Side-chain edits to a minibinder against DAD1

The target is DAD1 from Mortierellaceae, a subunit of the DASH complex, which couples fungal kinetochores to spindle microtubules.

Target sequence: MAVSQGAQGQLMEGSLFESERAKLVSDINSEMGQVITNISILNRNLDSIISIGHEFEQLAQLWKHFHTLQFQQHEDEPSHKTQDAE

The site runs along a long helix, where a stripe of hydrophobic side chains is bordered by charged and polar ones. The binder is an 82-residue minibinder that lays two helices against this stripe.

Starting binder: MSREERRRRRKRRRTLRKLRKLRRAVKTAKAAVEAAKTIAKAASSGSPDGLPPARAELRRIVRSLPREIERAKRALIRIVRD

Folding the sequences together gives this model.
């Protein structure tokens, strides 16, 4: 690369500075964007986990009552020891 | 080398040093969010032992990181403007 002799080192230094600054700015912007996106996803996941857990608690209580009724209805079993057919 | 050239070189070195420090801070925040995503995924897989403590920790991380990112964004703008 040929440049005027008096400015060769200064042109190289300036070009390296601009290149490195541009790379660092690009990296920082890209990384910040990824963090922001991941935070949004994390917020959605936390809300989903909370909602599902509450619904499962309600279903578990209803299912428990159903099993209680099933337990009191013991005459329908062919034999209380047999689950061997099925 | 002139006095103006020496001042310009020192300013450029300071700018790059500030940007490298900012990049490291943002990479640390990214690593923290990735770890939080792993914890959230494990908690959502139905492990009863991890859900309440993981939720509290994740809420703490989620609350603190947006403030960190806003500070990083403002720092970047300031460094580039100078």

All structures and binding outcomes here come from computation, and none from experiment. Each round edits the reference, meaning the best binder so far, and is compared with it.

1. Arg9Tyr+Glu34Leu+Lys37Met is expected to give a stronger binder. Tyr9 trades a salt bridge with the target's Glu13 for contact with Met12. Leu34 and Met37 both give up hydrogen bonds to the target's Asn38, but Met37 still lies against it and also reaches Ile41 and Leu42. Covering these hydrophobic residues may help, although no edit is tested alone. All three are carried forward.

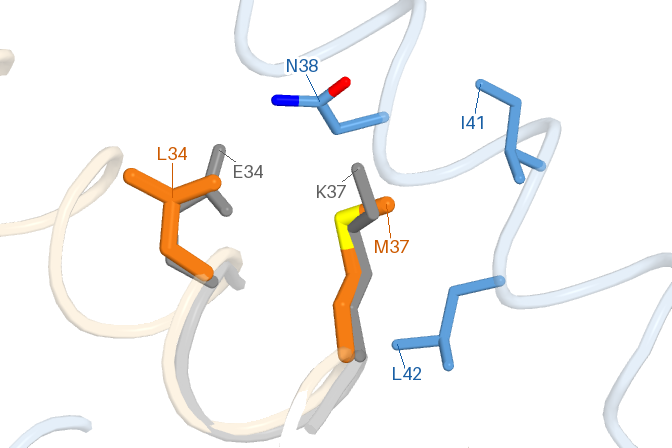
Lys37Met and Glu34Leu near the target's Asn38, Ile41 and Leu42, with old side chains gray, new ones orange and target residues blue. Each close-up shows one of several predicted models, with close polar atoms joined by dashes; the description keeps to bonds found in a majority of the models.

2. Leu19Phe+Glu68Gln+Val80Tyr is predicted to be very harmful. The binder adopts a different pose. Phe19 keeps the target's Arg21 and Leu24 and adds Val25, Trp63, Phe66 and Phe71, while Tyr80 meets Phe66. Gln68 loses the contacts Glu68 makes with the target's Trp63, Phe66, His67 and Gln70. The new aromatic contacts apparently do not compensate for the rearrangement, and the reference stands.

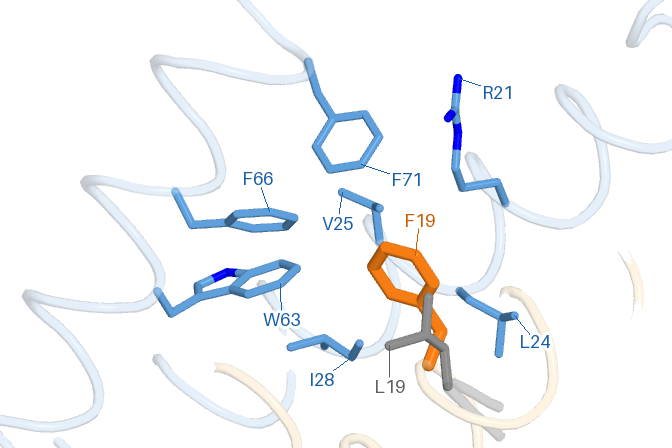
Leu19Phe with the target's Arg21, Leu24, Val25, Ile28, Trp63, Phe66 and Phe71.

3. With Leu22Ser+Ala40Ser+Arg78Ala, a weaker binder is expected. Leu22 rests against the target's Ile28 and Gln73, whereas Ser22 only grazes Ile28. Ser40 loses the target's Ile49 and merely brushes Leu42, Asn45 and Leu46. Position 78 has no lasting contact in either form. Small polar side chains probably suit this hydrophobic surface poorly, and the edits are dropped.

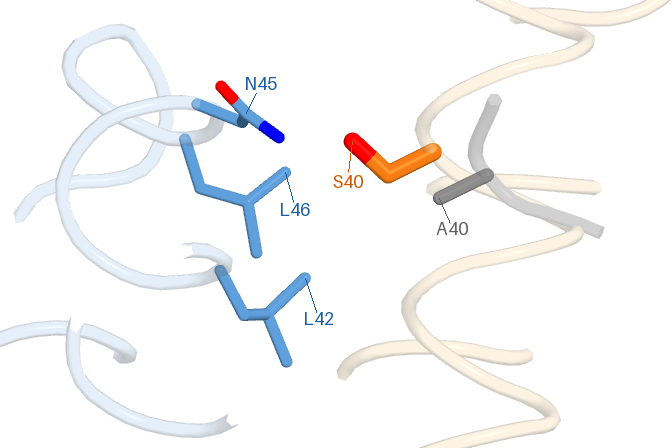
Ala40Ser beside the target's Leu42, Asn45 and Leu46.

4. Ala25Arg+Val62Ala is predicted to be helpful. Arg25 loses the contact of Ala25 with the target's Leu69, and Ala62 only skims the region around Leu42 and Asn43 where Val62 sits. The binder moves and also loses contacts with the target's Leu59 and Phe66. These losses do not explain the gain, but both edits enter the reference.

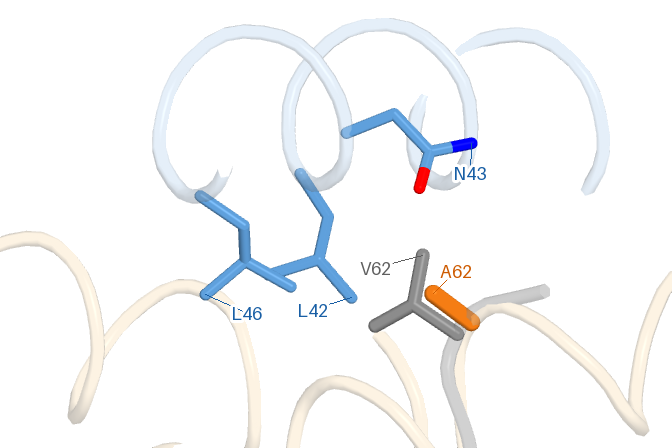
Val62Ala facing the target's Leu42, Asn43 and Leu46.

5. Arg12Glu+Ala36Leu is expected to make a weaker binder. Glu12 still touches the target's Phe17 but brings a negative charge close to Glu13. Leu36 meets the target's Leu42, as alanine does, so its bulk wins no new partner. Either charge repulsion or crowding could be responsible, and neither edit is kept.

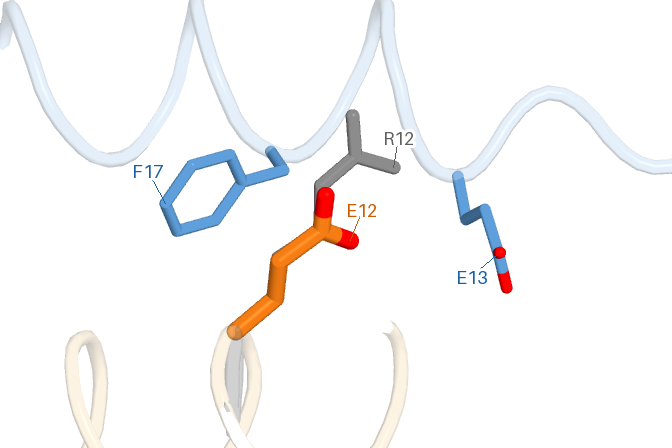
Arg12Glu near the target's Glu13 and Phe17.

6. Arg12Glu alone is predicted to be harmless, with no gain. Contact with the target's Phe17 persists through a change in position, and the close approach to Glu13 is absent. This suggests that the loss in round 5 comes from Ala36Leu or from the combination. The reference keeps Arg12.

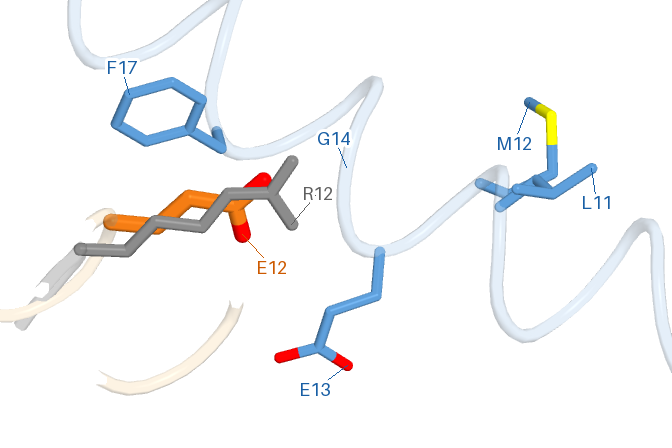
Arg12Glu with the target's Leu11, Met12, Glu13, Gly14 and Phe17.

7. Tyr9Ala leaves predicted binding about the same. In the current reference Tyr9 leans on the target's Leu11, while alanine finds no stable partner. The ring therefore seems dispensable in this setting, though Tyr9 stays.

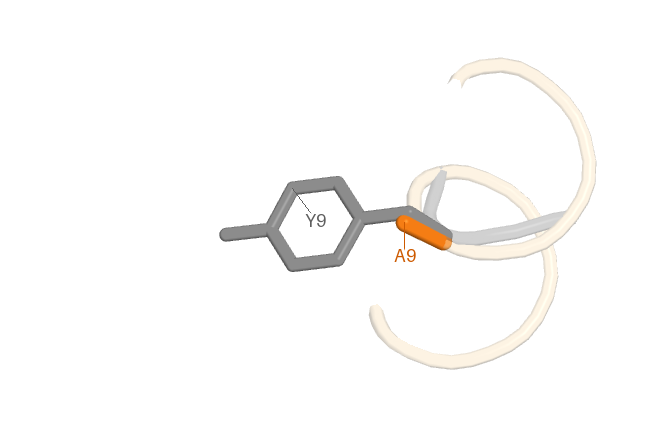
Tyr9Ala, with no target residue close enough to be drawn.

8. Tyr9Glu+Lys27Leu is predicted to be neutral. Glu9 loses the target's Leu11, and Leu27 lies against the target's Glu31 as Lys27 does. The lysine forms no salt bridge there, which may be why its charge can be spared. The reference is unchanged.

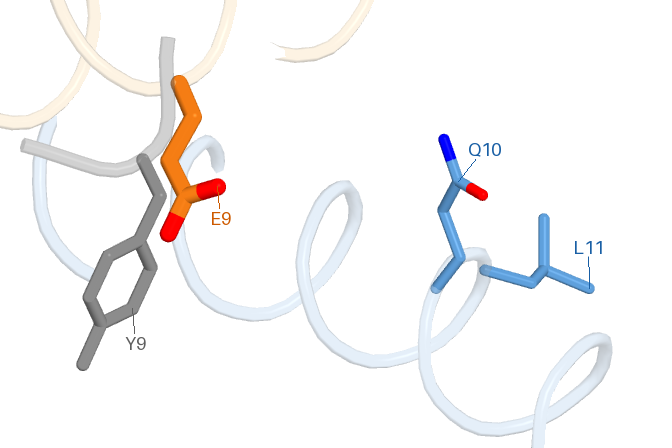
Tyr9Glu near the target's Gln10 and Leu11.

9. Thr15Lys is expected to yield a weaker binder. Thr15 sits against the target's Phe17, but lysine holds no consistent contact, and the binder's Tyr9 also leaves Leu11. A compact side chain probably fits beside the ring better than a long, flexible, charged one. Thr15 is retained.

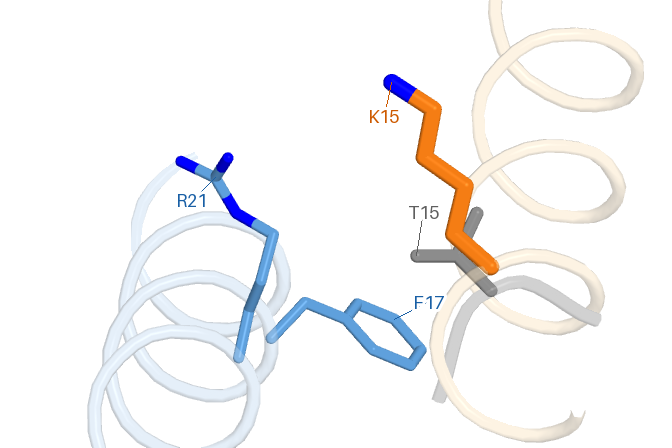
Thr15Lys beside the target's Phe17 and Arg21.

10. Val26Arg produces what is expected to be a much weaker binder. Arginine touches the same target residues as valine, Glu31 and Met32, without forming a salt bridge to Glu31. The binder is displaced, and its Pro66 loses the target's Ile39. The likely cause is a large charged group in a space suited to a small hydrophobic one. Val26 stays.

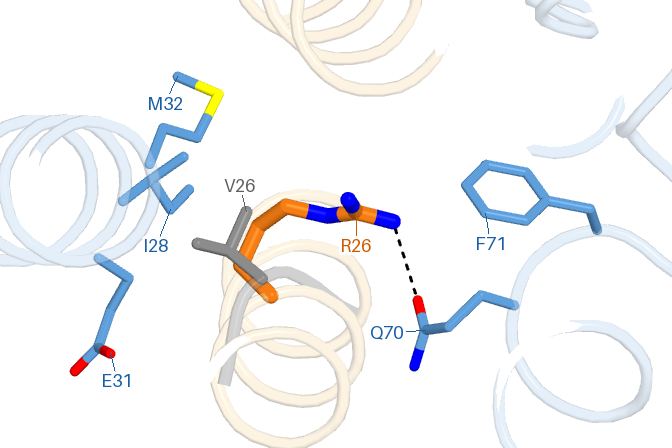
Val26Arg among the target's Ile28, Glu31, Met32, Gln70 and Phe71.

11. Leu16Ile is predicted to be harmless. Isoleucine preserves the contacts with the target's Phe17, Glu20 and Arg21 and adds Leu24. The position seems to accept either aliphatic shape, and with no clear gain the reference keeps leucine.

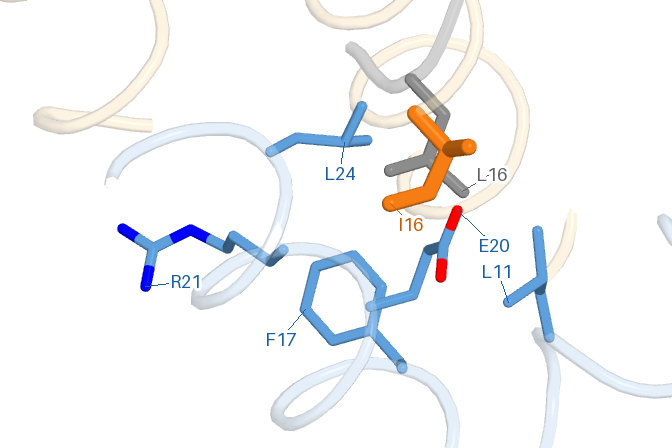
Leu16Ile with the target's Leu11, Phe17, Glu20, Arg21 and Leu24.

12. Leu19Phe, now on its own, is predicted to be harmful. Phenylalanine keeps the target's Arg21, Leu24 and Val25 but loses Ile28. Farther away, the binder's Leu65 and Pro66 part from Ile39, and its Ile69 from Met32. The larger, rigid ring appears to unseat the second helix, and may also contribute to the loss in round 2. It is not adopted.

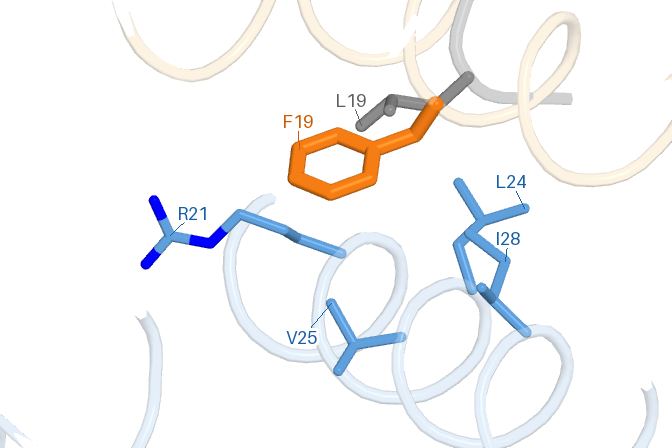
Leu19Phe against the target's Arg21, Leu24, Val25 and Ile28.

13. For Tyr9Glu+Arg12Glu+Lys73Glu, the expectation is a weaker binder. Glu9 approaches the target's like-charged Glu13, Glu12 stays on Phe17, and Glu73 exchanges the target's Met32 for Phe66. Contacts with the target's Ile36, Ile39 and Leu42 are lost as the binder moves. The first two edits are tolerated in earlier rounds, so Lys73Glu or the accumulated negative charge is the likelier cause. None is kept.

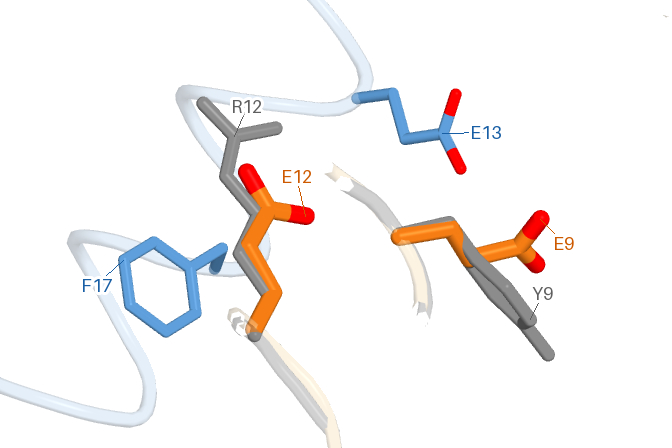
Arg12Glu and Tyr9Glu near the target's Glu13 and Phe17.

14. Arg12Glu+Gly46Leu makes little difference to predicted binding. Glu12 again touches the target's Phe17. The binder's position 46 lies in a loop and has no regular contact as glycine or leucine, so the added hydrophobic group seems to have nothing to cover. The reference stands.

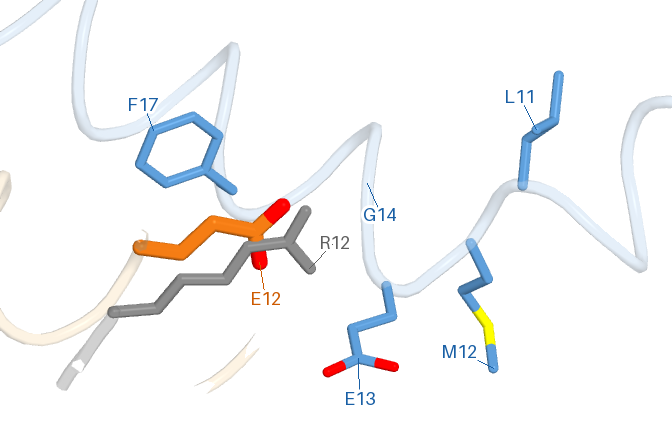
Arg12Glu beside the target's Leu11, Met12, Glu13, Gly14 and Phe17.

15. Arg12Ile is predicted to be severely harmful. Arg12 lies against the target's Phe17, but the variant cannot be placed reliably, so there are no new contacts to explain the result. Since glutamate is tolerated, positive charge seems unnecessary. The position may instead need a flexible side chain with a polar tip, which isoleucine lacks. The edit is discarded.

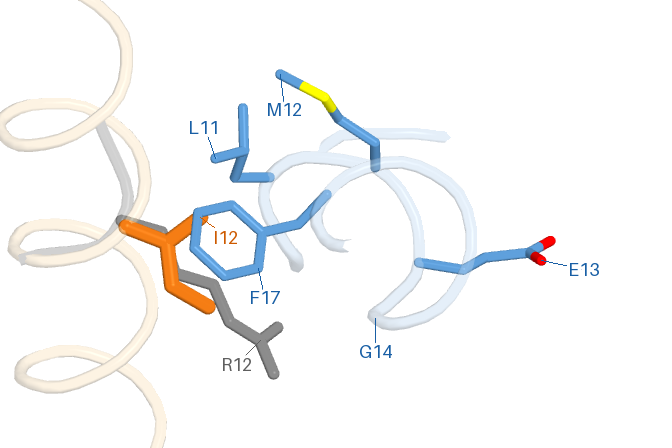
Arg12Ile, laid onto the reference pose, near the target's Leu11, Met12, Glu13, Gly14 and Phe17.

16. Pro66Glu is expected to give a stronger binder. Both side chains touch the target's Ile39, so the contacts alone do not account for the gain, although the binder settles differently. Proline cannot donate a backbone hydrogen bond, and replacing it may let the second helix take a more regular shape. Glu66 joins the reference.

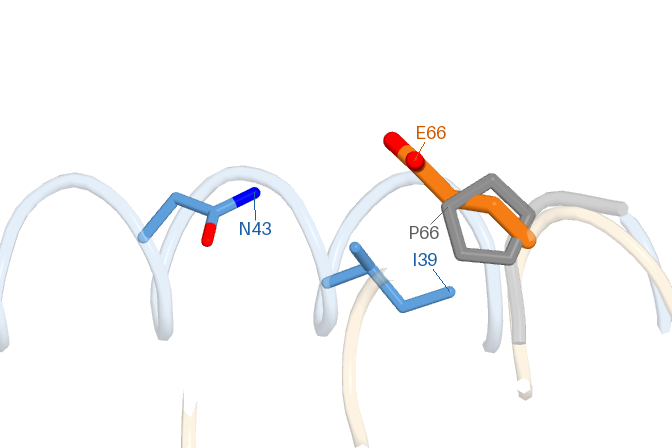
Pro66Glu beside the target's Ile39 and Asn43.

17. Lys30Leu+Ala54Val+Val80Leu is predicted to be harmless but no improvement. Leu30 gives up a salt bridge to the target's Glu31 and a hydrogen bond to Gln34, yet touches Gln34 and Val35. The binder's Arg23 now pairs with Glu31, possibly compensating. Leu80 swaps a backbone hydrogen bond with the target's Arg21 for packing against Arg21 and Val25, and position 54 stays clear of the interface. The edits are set aside.

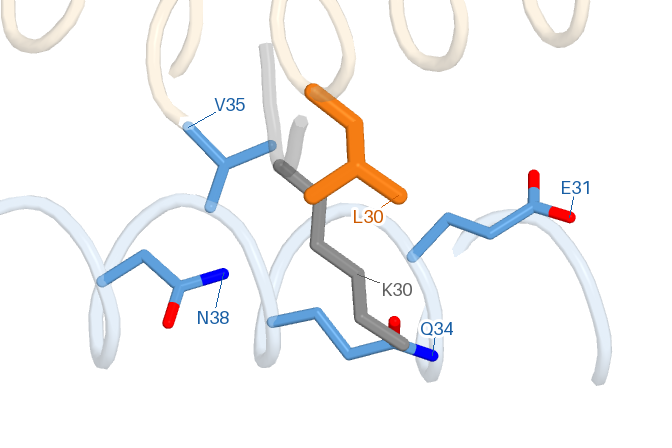
Lys30Leu with the target's Glu31, Gln34, Val35 and Asn38.

18. Glu5Arg+Leu19Asp is expected to leave a far weaker binder. Arg5 loses a marginal contact with the target's Gln10. Asp19 gains a salt bridge to the target's Arg21 and keeps Leu24, but loses Val25 and Ile28. Placing a charge in this hydrophobic patch probably costs more than the salt bridge returns, although the edits are not separated. Neither is carried forward.

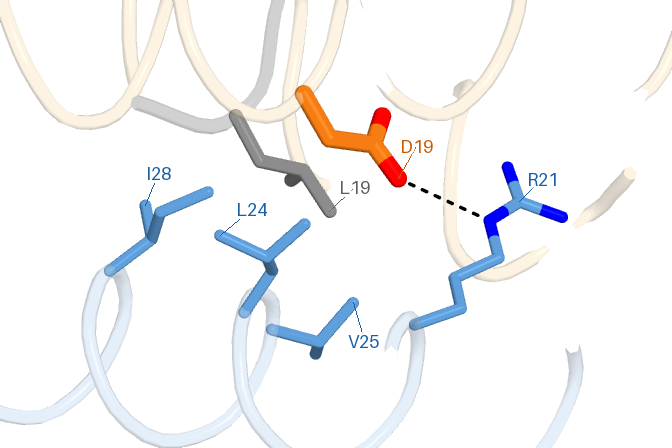
Leu19Asp facing the target's Arg21, Leu24, Val25 and Ile28.

The best design overall is the reference from round 16, carrying Arg9Tyr+Ala25Arg+Glu34Leu+Lys37Met+Val62Ala+Pro66Glu. It is expected to be a much stronger binder than the start, and its interface is modelled with confidence.

Final binder: MSREERRRYRKRRRTLRKLRKLRRRVKTAKAAVLAAMTIAKAASSGSPDGLPPARAELRRIARSLEREIERAKRALIRIVRD

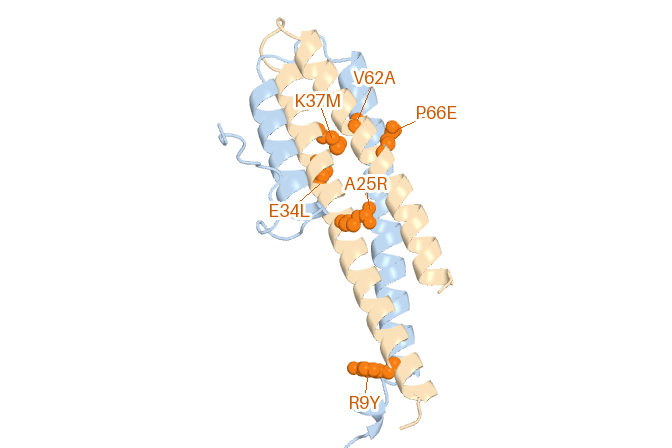
The final complex, with the target pale blue, the binder pale orange and side chains that differ from the start as orange spheres.

The predictions favor a binder that covers the target's hydrophobic stripe from Phe17 to Leu46 with closely fitting side chains. On the first helix, that means compact Thr15 and leucine or isoleucine at 16 beside the target's Phe17, Leu19 against Leu24, Val25 and Ile28, and small, hydrophobic Val26 against Met32. Leu22 on the target's Ile28 and Met37 on Ile41 and Leu42 fit the pattern, though they are tested only alongside other edits. On the second helix, glutamate is favored over proline at 66, and the binder's Leu58, Leu65, Ile69 and Leu76 continue the hydrophobic cover without having been varied.

Charge appears best placed at the borders, where the final model pairs the binder's Arg20, Arg23, Lys30 and Arg59 with the target's Glu20, Asp27, Glu31 and Asp47, respectively. Position 12 accepts arginine or glutamate, and positions 9, 27 and 30 appear permissive. The predictions disfavor isoleucine at 12, lysine at 15, phenylalanine at 19 and arginine at 26. Less directly, they also argue against aspartate at 19, extra bulk at 36 and a build-up of acidic side chains near the target's Glu13.